Mutating a nanobody against a cupin barrel protein

The starting design is a nanobody that rests all three CDR loops on its target, a Cupin 2 conserved barrel domain-containing protein from Mesangiospermae.

Starting design: EVQLVESGGGLVQPGGSLRLSCAASGFTYDDFDDSWVRQAPGKGLEWIGRIGFSGRTYYNPSLKSLVTISRDNSKNTLYLQMNSLRAEDTATYYCARTEVLPYPPPGSGDGSTDYWGQGTTVTVSS

Target: MKEVEVWLQTFGPDQKTPIHRHSCEEFFVVLKGKGTLLLGSSSLKYPGEPQEIPIFQNSTFSVRGNDPHQVWNSDEHEDLQVLVTISHPPVKIFIYNDWSMPHTAAKLKFPSYWDEDCLPAPKDEL

Computed backbone of the complex, before any changes:
């Protein structure tokens, strides 16, 4: 079964995803704030020095399948909010320790709902 | 298994200083957003502050002059320095580590997962 998933993701100042890849394409629209997309290479042995791409309100961009990437709210004060679209969910996600880690060494991380049928409740605030 | 362990709590006189540590182990990468939270006896949780990806710190305005958060990534350790302690600072102090998920599960809210330590108790008393 093929489908598209869309979600809203909010990053507090200086928050970021891990460095990761997955086989599906992703599509982003920045709704609020500004930050940095870090983009590595899928065509070399490892991601390499990332390209740092500024992103801001109304930025629209895509990440190709298997391209290692990281989304970072590099702003000191404001939230970064993005609308994320991903094709062909659910996907396997591979996590890198750093940009020099070979693609074959990246660790598979299952989405949490594959392991536990989704968590029974949302997490509480700190 | 992932683990956060606080230490450095104990009895201290009013006006004294104390440094708490939070040792992290079992995490496969170190790109996290780390926080300190406290709970006085019979009270709710009170957020102290956090340290973000770049090392920038953010504090509860009411505590900002009394505390300093730092992190040593080479030792995988988070610190809380507290000065000019008062009886009202008596509490259990927790560290928390936040992962911003690259593919949040449905209904996850902000798209993050928290890991918590067991806490260390600070008593400020003559």
């Amino acid at each position: 079964m093929k489908e598209v998933e869309v979600w809203l993701q909010t990053f507090g100042p200086d928050q970021k995803t891990p460095i990761h890849r997955h086989s599906c394409e992703e599509f982003f629209v920045v709704l609020k704030g500004k930050g940095t997309l870090l983009l590595g290479s899928s065509s070399l042995k490892y991601p390499g020095e990332p390209q740092e791409i500024p992103i801001f309100q109304n930025s629209t961009f895509s990440v190709r399948g298997n391209d290692p990437h990281q989304v970072w709210n590099s702003d000191e004060h404001e939230d970064l909010q993005v609308l994320v679209t991903i094709s062909h969910p659910p996907v396997k996600i591979f996590i890198y320790n750093d940009w020099s880690m070979p693609h074959t060494a990246a660790k598979l991380k299952f989405p949490s709902y594959w392991d536990e049928d989704c968590l029974p409740a949302p997490k509480d605030e700190l | 298994e992932v683990q956060l362990v606080e230490s450095g709590g104990g009895l201290v006189q009013p006006g004294g200083s104390l440094r708490l540590s939070c040792a992290a182990s079992g995490f496969t990468y170190d790109d996290f957003d780390d926080s300190w939270v406290r709970q006085a006896p019979g009270k709710g949780l009170e957020w102290i502050g956090r340290i973000g990806f770049s090392g920038r710190t953010y504090y509860n305005p009411s505590l900002k002059s009394l505390v300093t958060i730092s992190r040593d990534n080479s030792k995988n350790t988070l610190y809380l320095q507290m000065n000019s302690l008062r009886a009202e600072d008596t509490a259990t102090y927790y560290c928390a580590r936040t992962e911003v998920l690259p593919y949040p599960p449905p209904g996850s809210g902000d798209g993050s997962t928290d890991y918590w330590g067991q806490g260390t108790t600070v008593t400020v008393s003559s």

All structures and binding effects here are predicted rather than measured. Numbering is sequential along each chain, without an antibody scheme.

CDR1 lies against target Gln15, Lys16, Pro18 and Ile95. CDR2 gathers around target Asp14, while CDR3 reaches the target's strand residues Glu5, Trp7, Gln9 and Phe11. Each variant mutates the reference, meaning the best nanobody so far.

1. How does arginine 56 to threonine, with proline 106 to methionine, compare with the reference? Result: It falls far short in predicted affinity. Arg56 forms a salt bridge with target Asp14, and Pro106 rests on target Tyr113. The variant cannot be placed reliably, and neither mutation can be blamed individually.

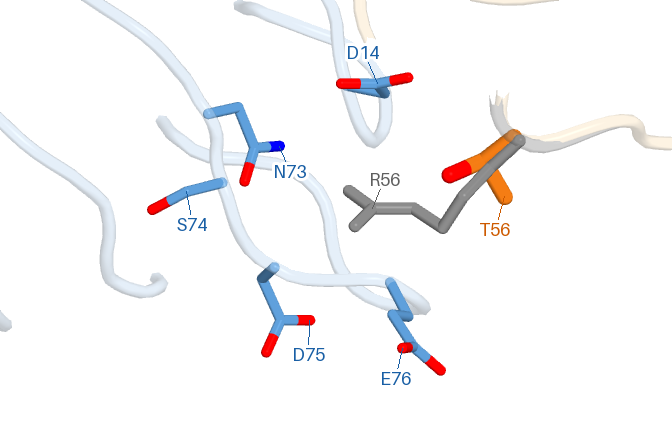
Arginine 56 to threonine, overlaid on the reference pose near target Asp14, Ser74 and Glu76, with the old side chain gray, the new orange and target residues blue. Throughout, dashed lines are the polar contacts of just the one model drawn; some don't hold up in repeat predictions, and the text doesn't count them.

2. Does the threonine 28 to methionine variant bind the target better or worse than the reference? Result: Neither; predicted binding is about the same. Thr28 only grazes target Asn97 and Lys107. Methionine settles against target Ile95 and Lys107 without evident benefit, so threonine stays.

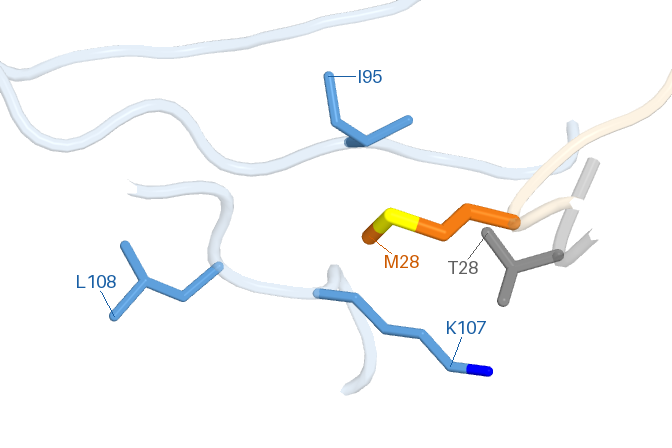
Threonine 28 to methionine, beside target Ile95 and Lys107.

3. Is phenylalanine 53 to arginine worth pursuing? Result: No, it is predicted to bind far worse. Phe53 lies against target Asp14, Lys16 and Trp72, and its backbone hydrogen-bonds to Asp14. No dependable pose emerges with arginine, whose flexible, charged chain may replace the ring poorly.

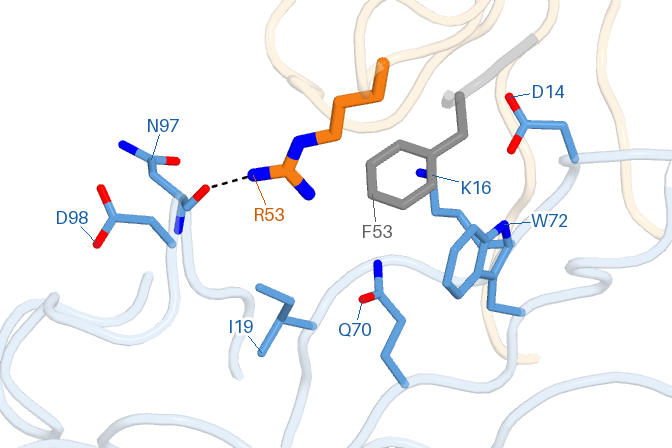
Phenylalanine 53 to arginine, near target Asp14, Lys16 and Trp72.

4. How does aspartate 33 to serine, with leucine 101 to tyrosine, compare? Result: Its computed affinity is far below the reference's. Asp33 hydrogen-bonds to target Gln15, and the Leu101 backbone to target Gln9. Losing the first bond or adding a bulky ring could be responsible, but the variant's placement is uncertain.

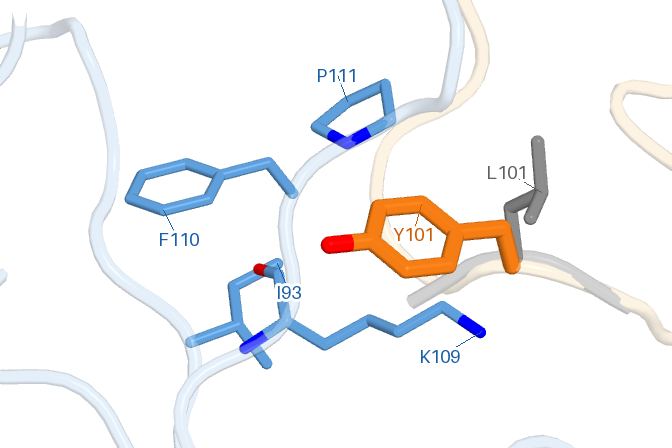
Leucine 101 to tyrosine, near target Ile93, Lys109 and Phe110.

5. Does the leucine 101 to asparagine variant bind more or less tightly than the reference? Result: Neither; modelled binding holds about level. The backbone bond to target Gln9 survives, although binder Pro102 loses contact with target Ile93. Position 101 seems to contribute mainly through its backbone. Leucine stays.

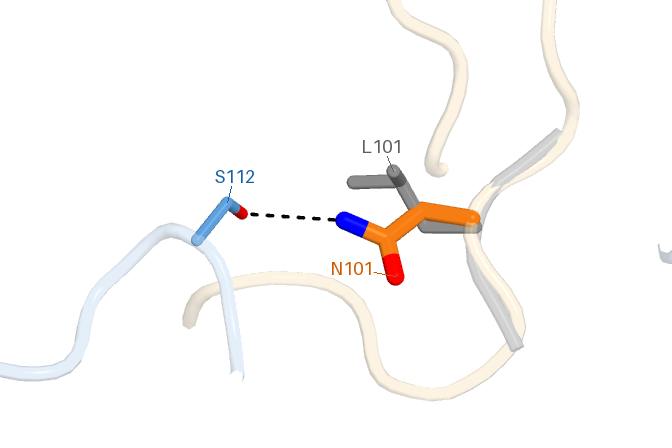
Leucine 101 to asparagine, beside target Ser112.

6. Is phenylalanine 53 to histidine, with arginine 56 to asparagine, worth pursuing? Result: No, expected binding is much weaker. Both original residues engage target Asp14, and the variant has no trustworthy pose. A more polar ring and the loss of arginine's charge may each contribute.

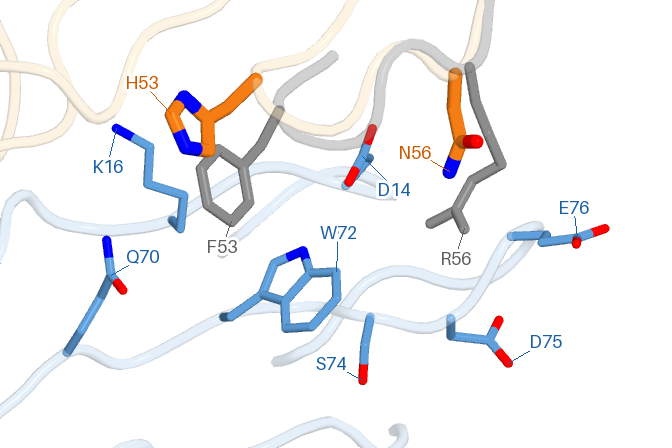
Phenylalanine 53 to histidine and arginine 56 to asparagine, overlaid on the reference pose near target Asp14, Trp72 and Glu76.

7. How does phenylalanine 53 to asparagine compare? Result: It is predicted to trail the reference badly. Again, no convincing pose emerges. With both long and short polar replacements losing, the likely need is a hydrophobic group against target Lys16 and Trp72.

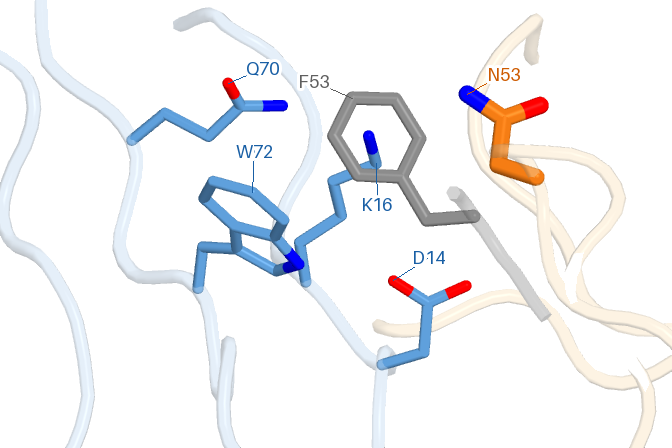
Phenylalanine 53 to asparagine, near target Asp14, Lys16 and Trp72.

8. With valine 100 to isoleucine and glycine 109 to serine, does the nanobody bind better or worse than the reference? Result: Better; predicted binding improves, and both mutations enter the reference. Val100 contacts target Phe11, Gln15 and Lys16, and isoleucine keeps the first two. Binder position 109 only brushes target Leu8, before and after. Isoleucine's extra carbon may fill space better, but the contacts do not explain the gain, and neither mutation is tested alone.

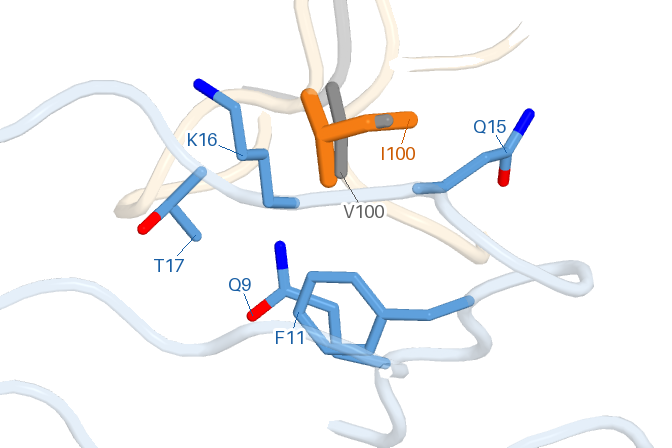
Valine 100 to isoleucine, beside target Phe11, Gln15 and Lys16.

9. Is proline 102 to threonine worth pursuing? Result: No, it is modelled to bind worse. Pro102 sits against target Pro18, His20 and Ile93. Threonine instead hydrogen-bonds to target Glu26 and touches Val84, while binder Leu101 picks up target Pro18. These contacts apparently fail to repay the loss of proline's fit or rigidity.

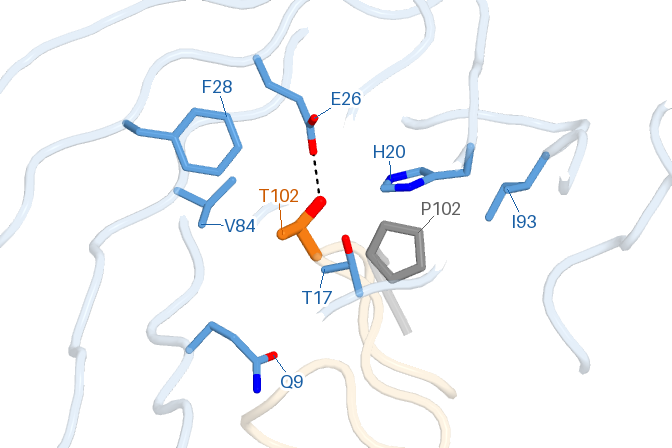
Proline 102 to threonine, among target His20, Glu26, Val84 and Ile93.

10. How does tyrosine 29 to phenylalanine compare? Result: It falls short of the reference in computed affinity. The ring keeps target Pro18 and Ile95 but loses Asn97, suggesting that the hydroxyl suits this polar neighbor. Elsewhere, binder Tyr58 loses its hydrogen bond to the target Glu76 backbone, and binder Tyr103 gains contact with target Trp114.

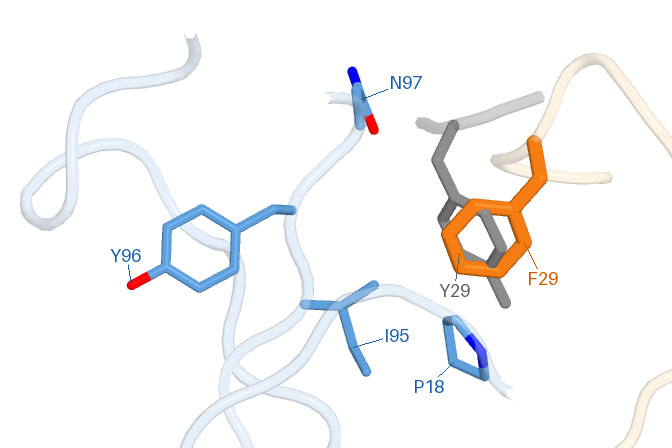
Tyrosine 29 to phenylalanine, beside target Pro18, Ile95 and Asn97.

11. Does the threonine 28 to tryptophan variant bind the target better or worse? Result: Better; predicted binding improves, and the variant becomes the reference. Where threonine touches only target Lys107, tryptophan spans Ile95, Met101 and Lys107. Its broad ring plausibly covers this largely nonpolar patch better than methionine, which misses Met101 in variant 2. Binder Asp31 also gains target Pro18, while binder Tyr103 loses target Pro111.

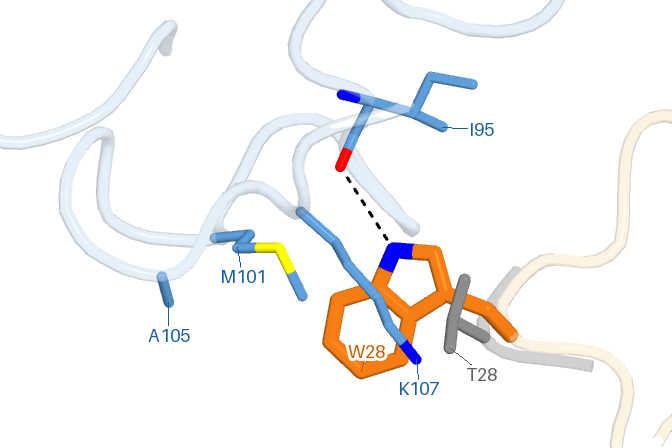
Threonine 28 to tryptophan, near target Ile95, Met101 and Lys107.

12. Is tryptophan 28 to isoleucine, with phenylalanine 53 to tyrosine, worth pursuing? Result: No, expected binding is weaker. Ile28 gives up target Met101, and Tyr53 loses target Trp72 while keeping its backbone bonds to Asp14. Binder Asp31 also loses target Pro18, and binder Tyr58 its bond to target Glu76. Either mutation could account for the drop.

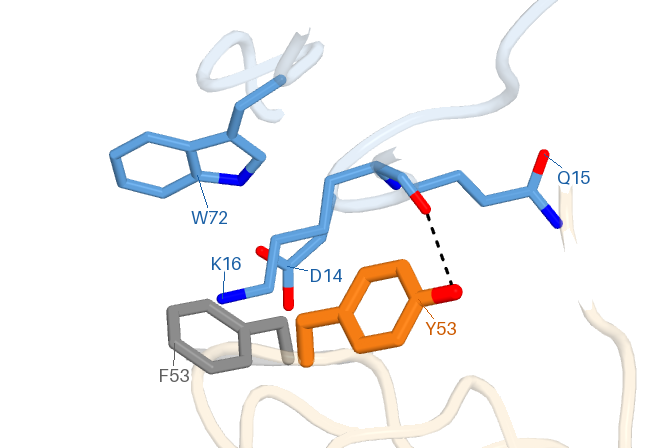
Phenylalanine 53 to tyrosine, near target Asp14, Lys16 and Trp72.

13. How does aspartate 33 to serine compare on its own? Result: It closely matches the reference in predicted affinity and is not kept. Serine still touches target Gln15 without the hydrogen bond, and binder Phe53 loses target Trp72, so neither interaction appears essential. This points toward Tyr101 as the problem in variant 4, although the reference has since changed.

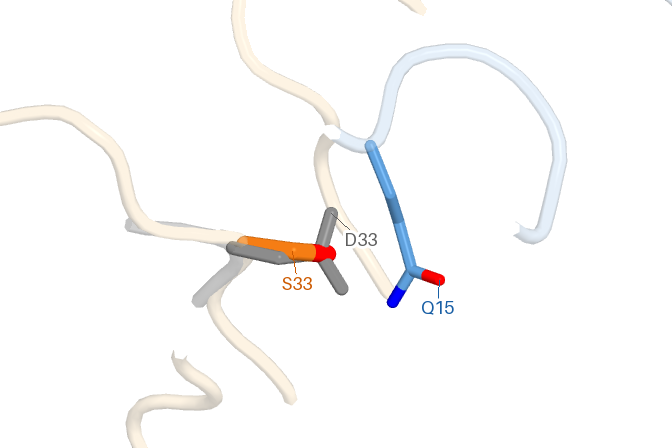
Aspartate 33 to serine, beside target Gln15.

14. With phenylalanine 53 to leucine and proline 102 to valine, is affinity for the target higher or lower than the reference's? Result: Lower; computed binding drops sharply. Phe53 normally meets target Lys16 and Trp72, while Pro102 meets target Pro18, His20 and Ile93. The variant has no reliable placement. Both replacements are hydrophobic, so shape or rigidity probably matters at one or both sites.

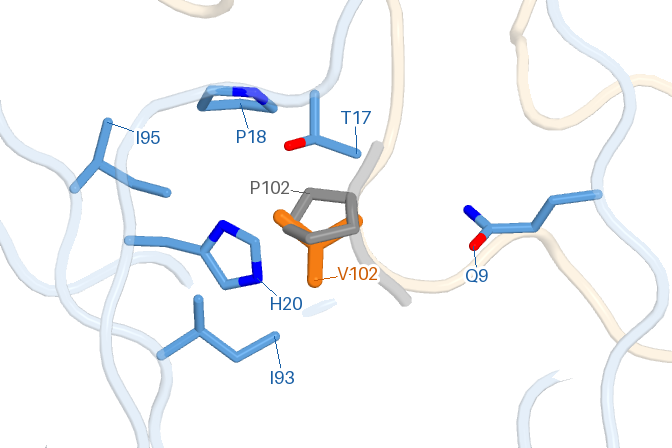
Proline 102 to valine, among target Pro18, His20 and Ile93.

15. Is glycine 111 to threonine worth pursuing? Result: Yes, it is predicted to bind better and becomes the reference. Glycine makes no lasting contact, whereas threonine both hydrogen-bonds to target Gln9 and rests against it. A hydroxyl suits glutamine's amide, and the branched side chain may also steady the loop. Binder Pro106 gains target Phe110, while binder Ile100 loses target Thr17.

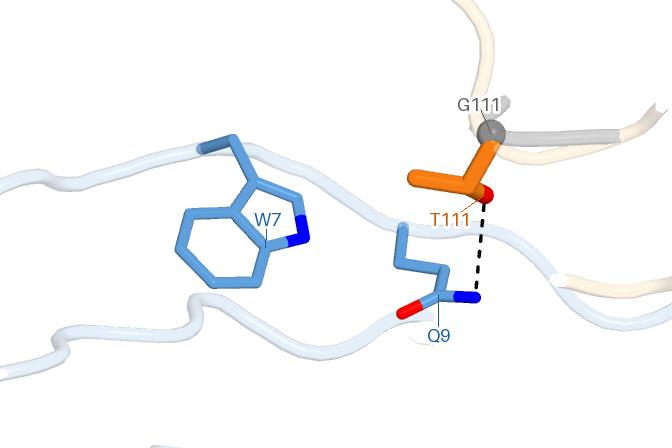
Glycine 111 to threonine, beside target Trp7 and Gln9.

16. How does tyrosine 29 to valine, with phenylalanine 53 to tyrosine, compare? Result: Its modelled affinity falls far below the reference's. Tyr29 spans target Pro18, Ile95 and Asn97, and Phe53 leans on target Lys16. Valine may be too short for its patch, but the pose is uncertain and Tyr53 may share the blame.

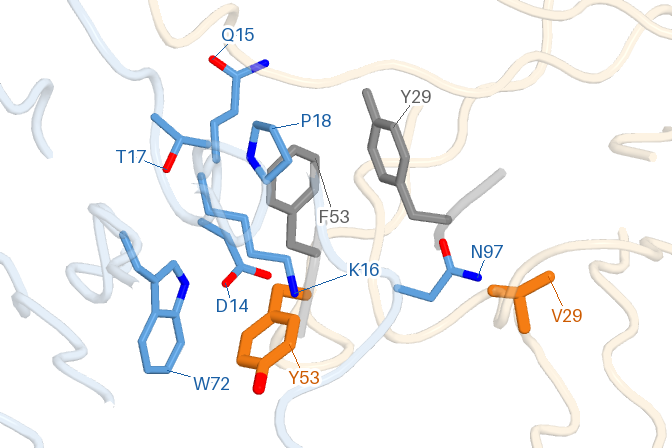
Tyrosine 29 to valine and phenylalanine 53 to tyrosine, near target Lys16, Pro18, Trp72 and Asn97.

The best design is variant 15, carrying threonine 28 to tryptophan, valine 100 to isoleucine, glycine 109 to serine and glycine 111 to threonine. It is predicted to bind far better than the start, with moderate confidence in the interface.

Final design: EVQLVESGGGLVQPGGSLRLSCAASGFWYDDFDDSWVRQAPGKGLEWIGRIGFSGRTYYNPSLKSLVTISRDNSKNTLYLQMNSLRAEDTATYYCARTEILPYPPPGSSDTSTDYWGQGTTVTVSS

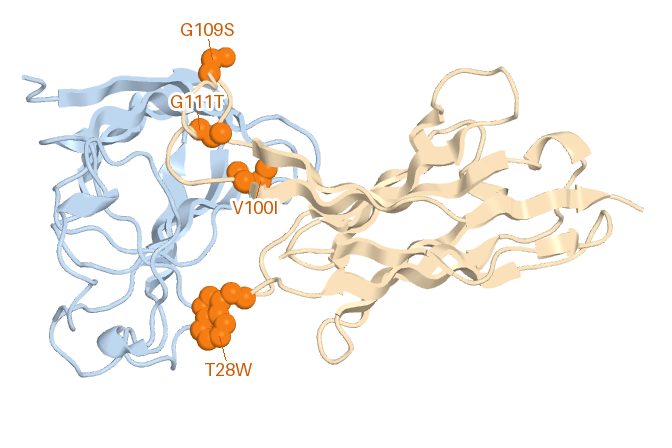
The final complex, with the target pale blue, the binder pale orange and side chains that differ from the start as orange spheres.

Against this target, the predictions favor three binder aromatics: tryptophan at 28 beside target Met101 and Lys107, tyrosine at 29 across target Pro18, Ile95 and Asn97, and phenylalanine at 53 on target Lys16, with its backbone bonded to Asp14. In CDR3 they favor proline at 102 by target His20 and a small hydrogen-bonding threonine at 111 facing target Gln9. Binder Ile100 and Ser109 are supported only as a pair, as is keeping Arg56 and Pro106.

Binder position 33 tolerates serine and 101 tolerates asparagine, without predicted gain. The predictions argue against polar replacements for Phe53, removing the Tyr29 hydroxyl, trading Pro102 for a hydrogen bond and, less certainly, placing a bulky ring at 101.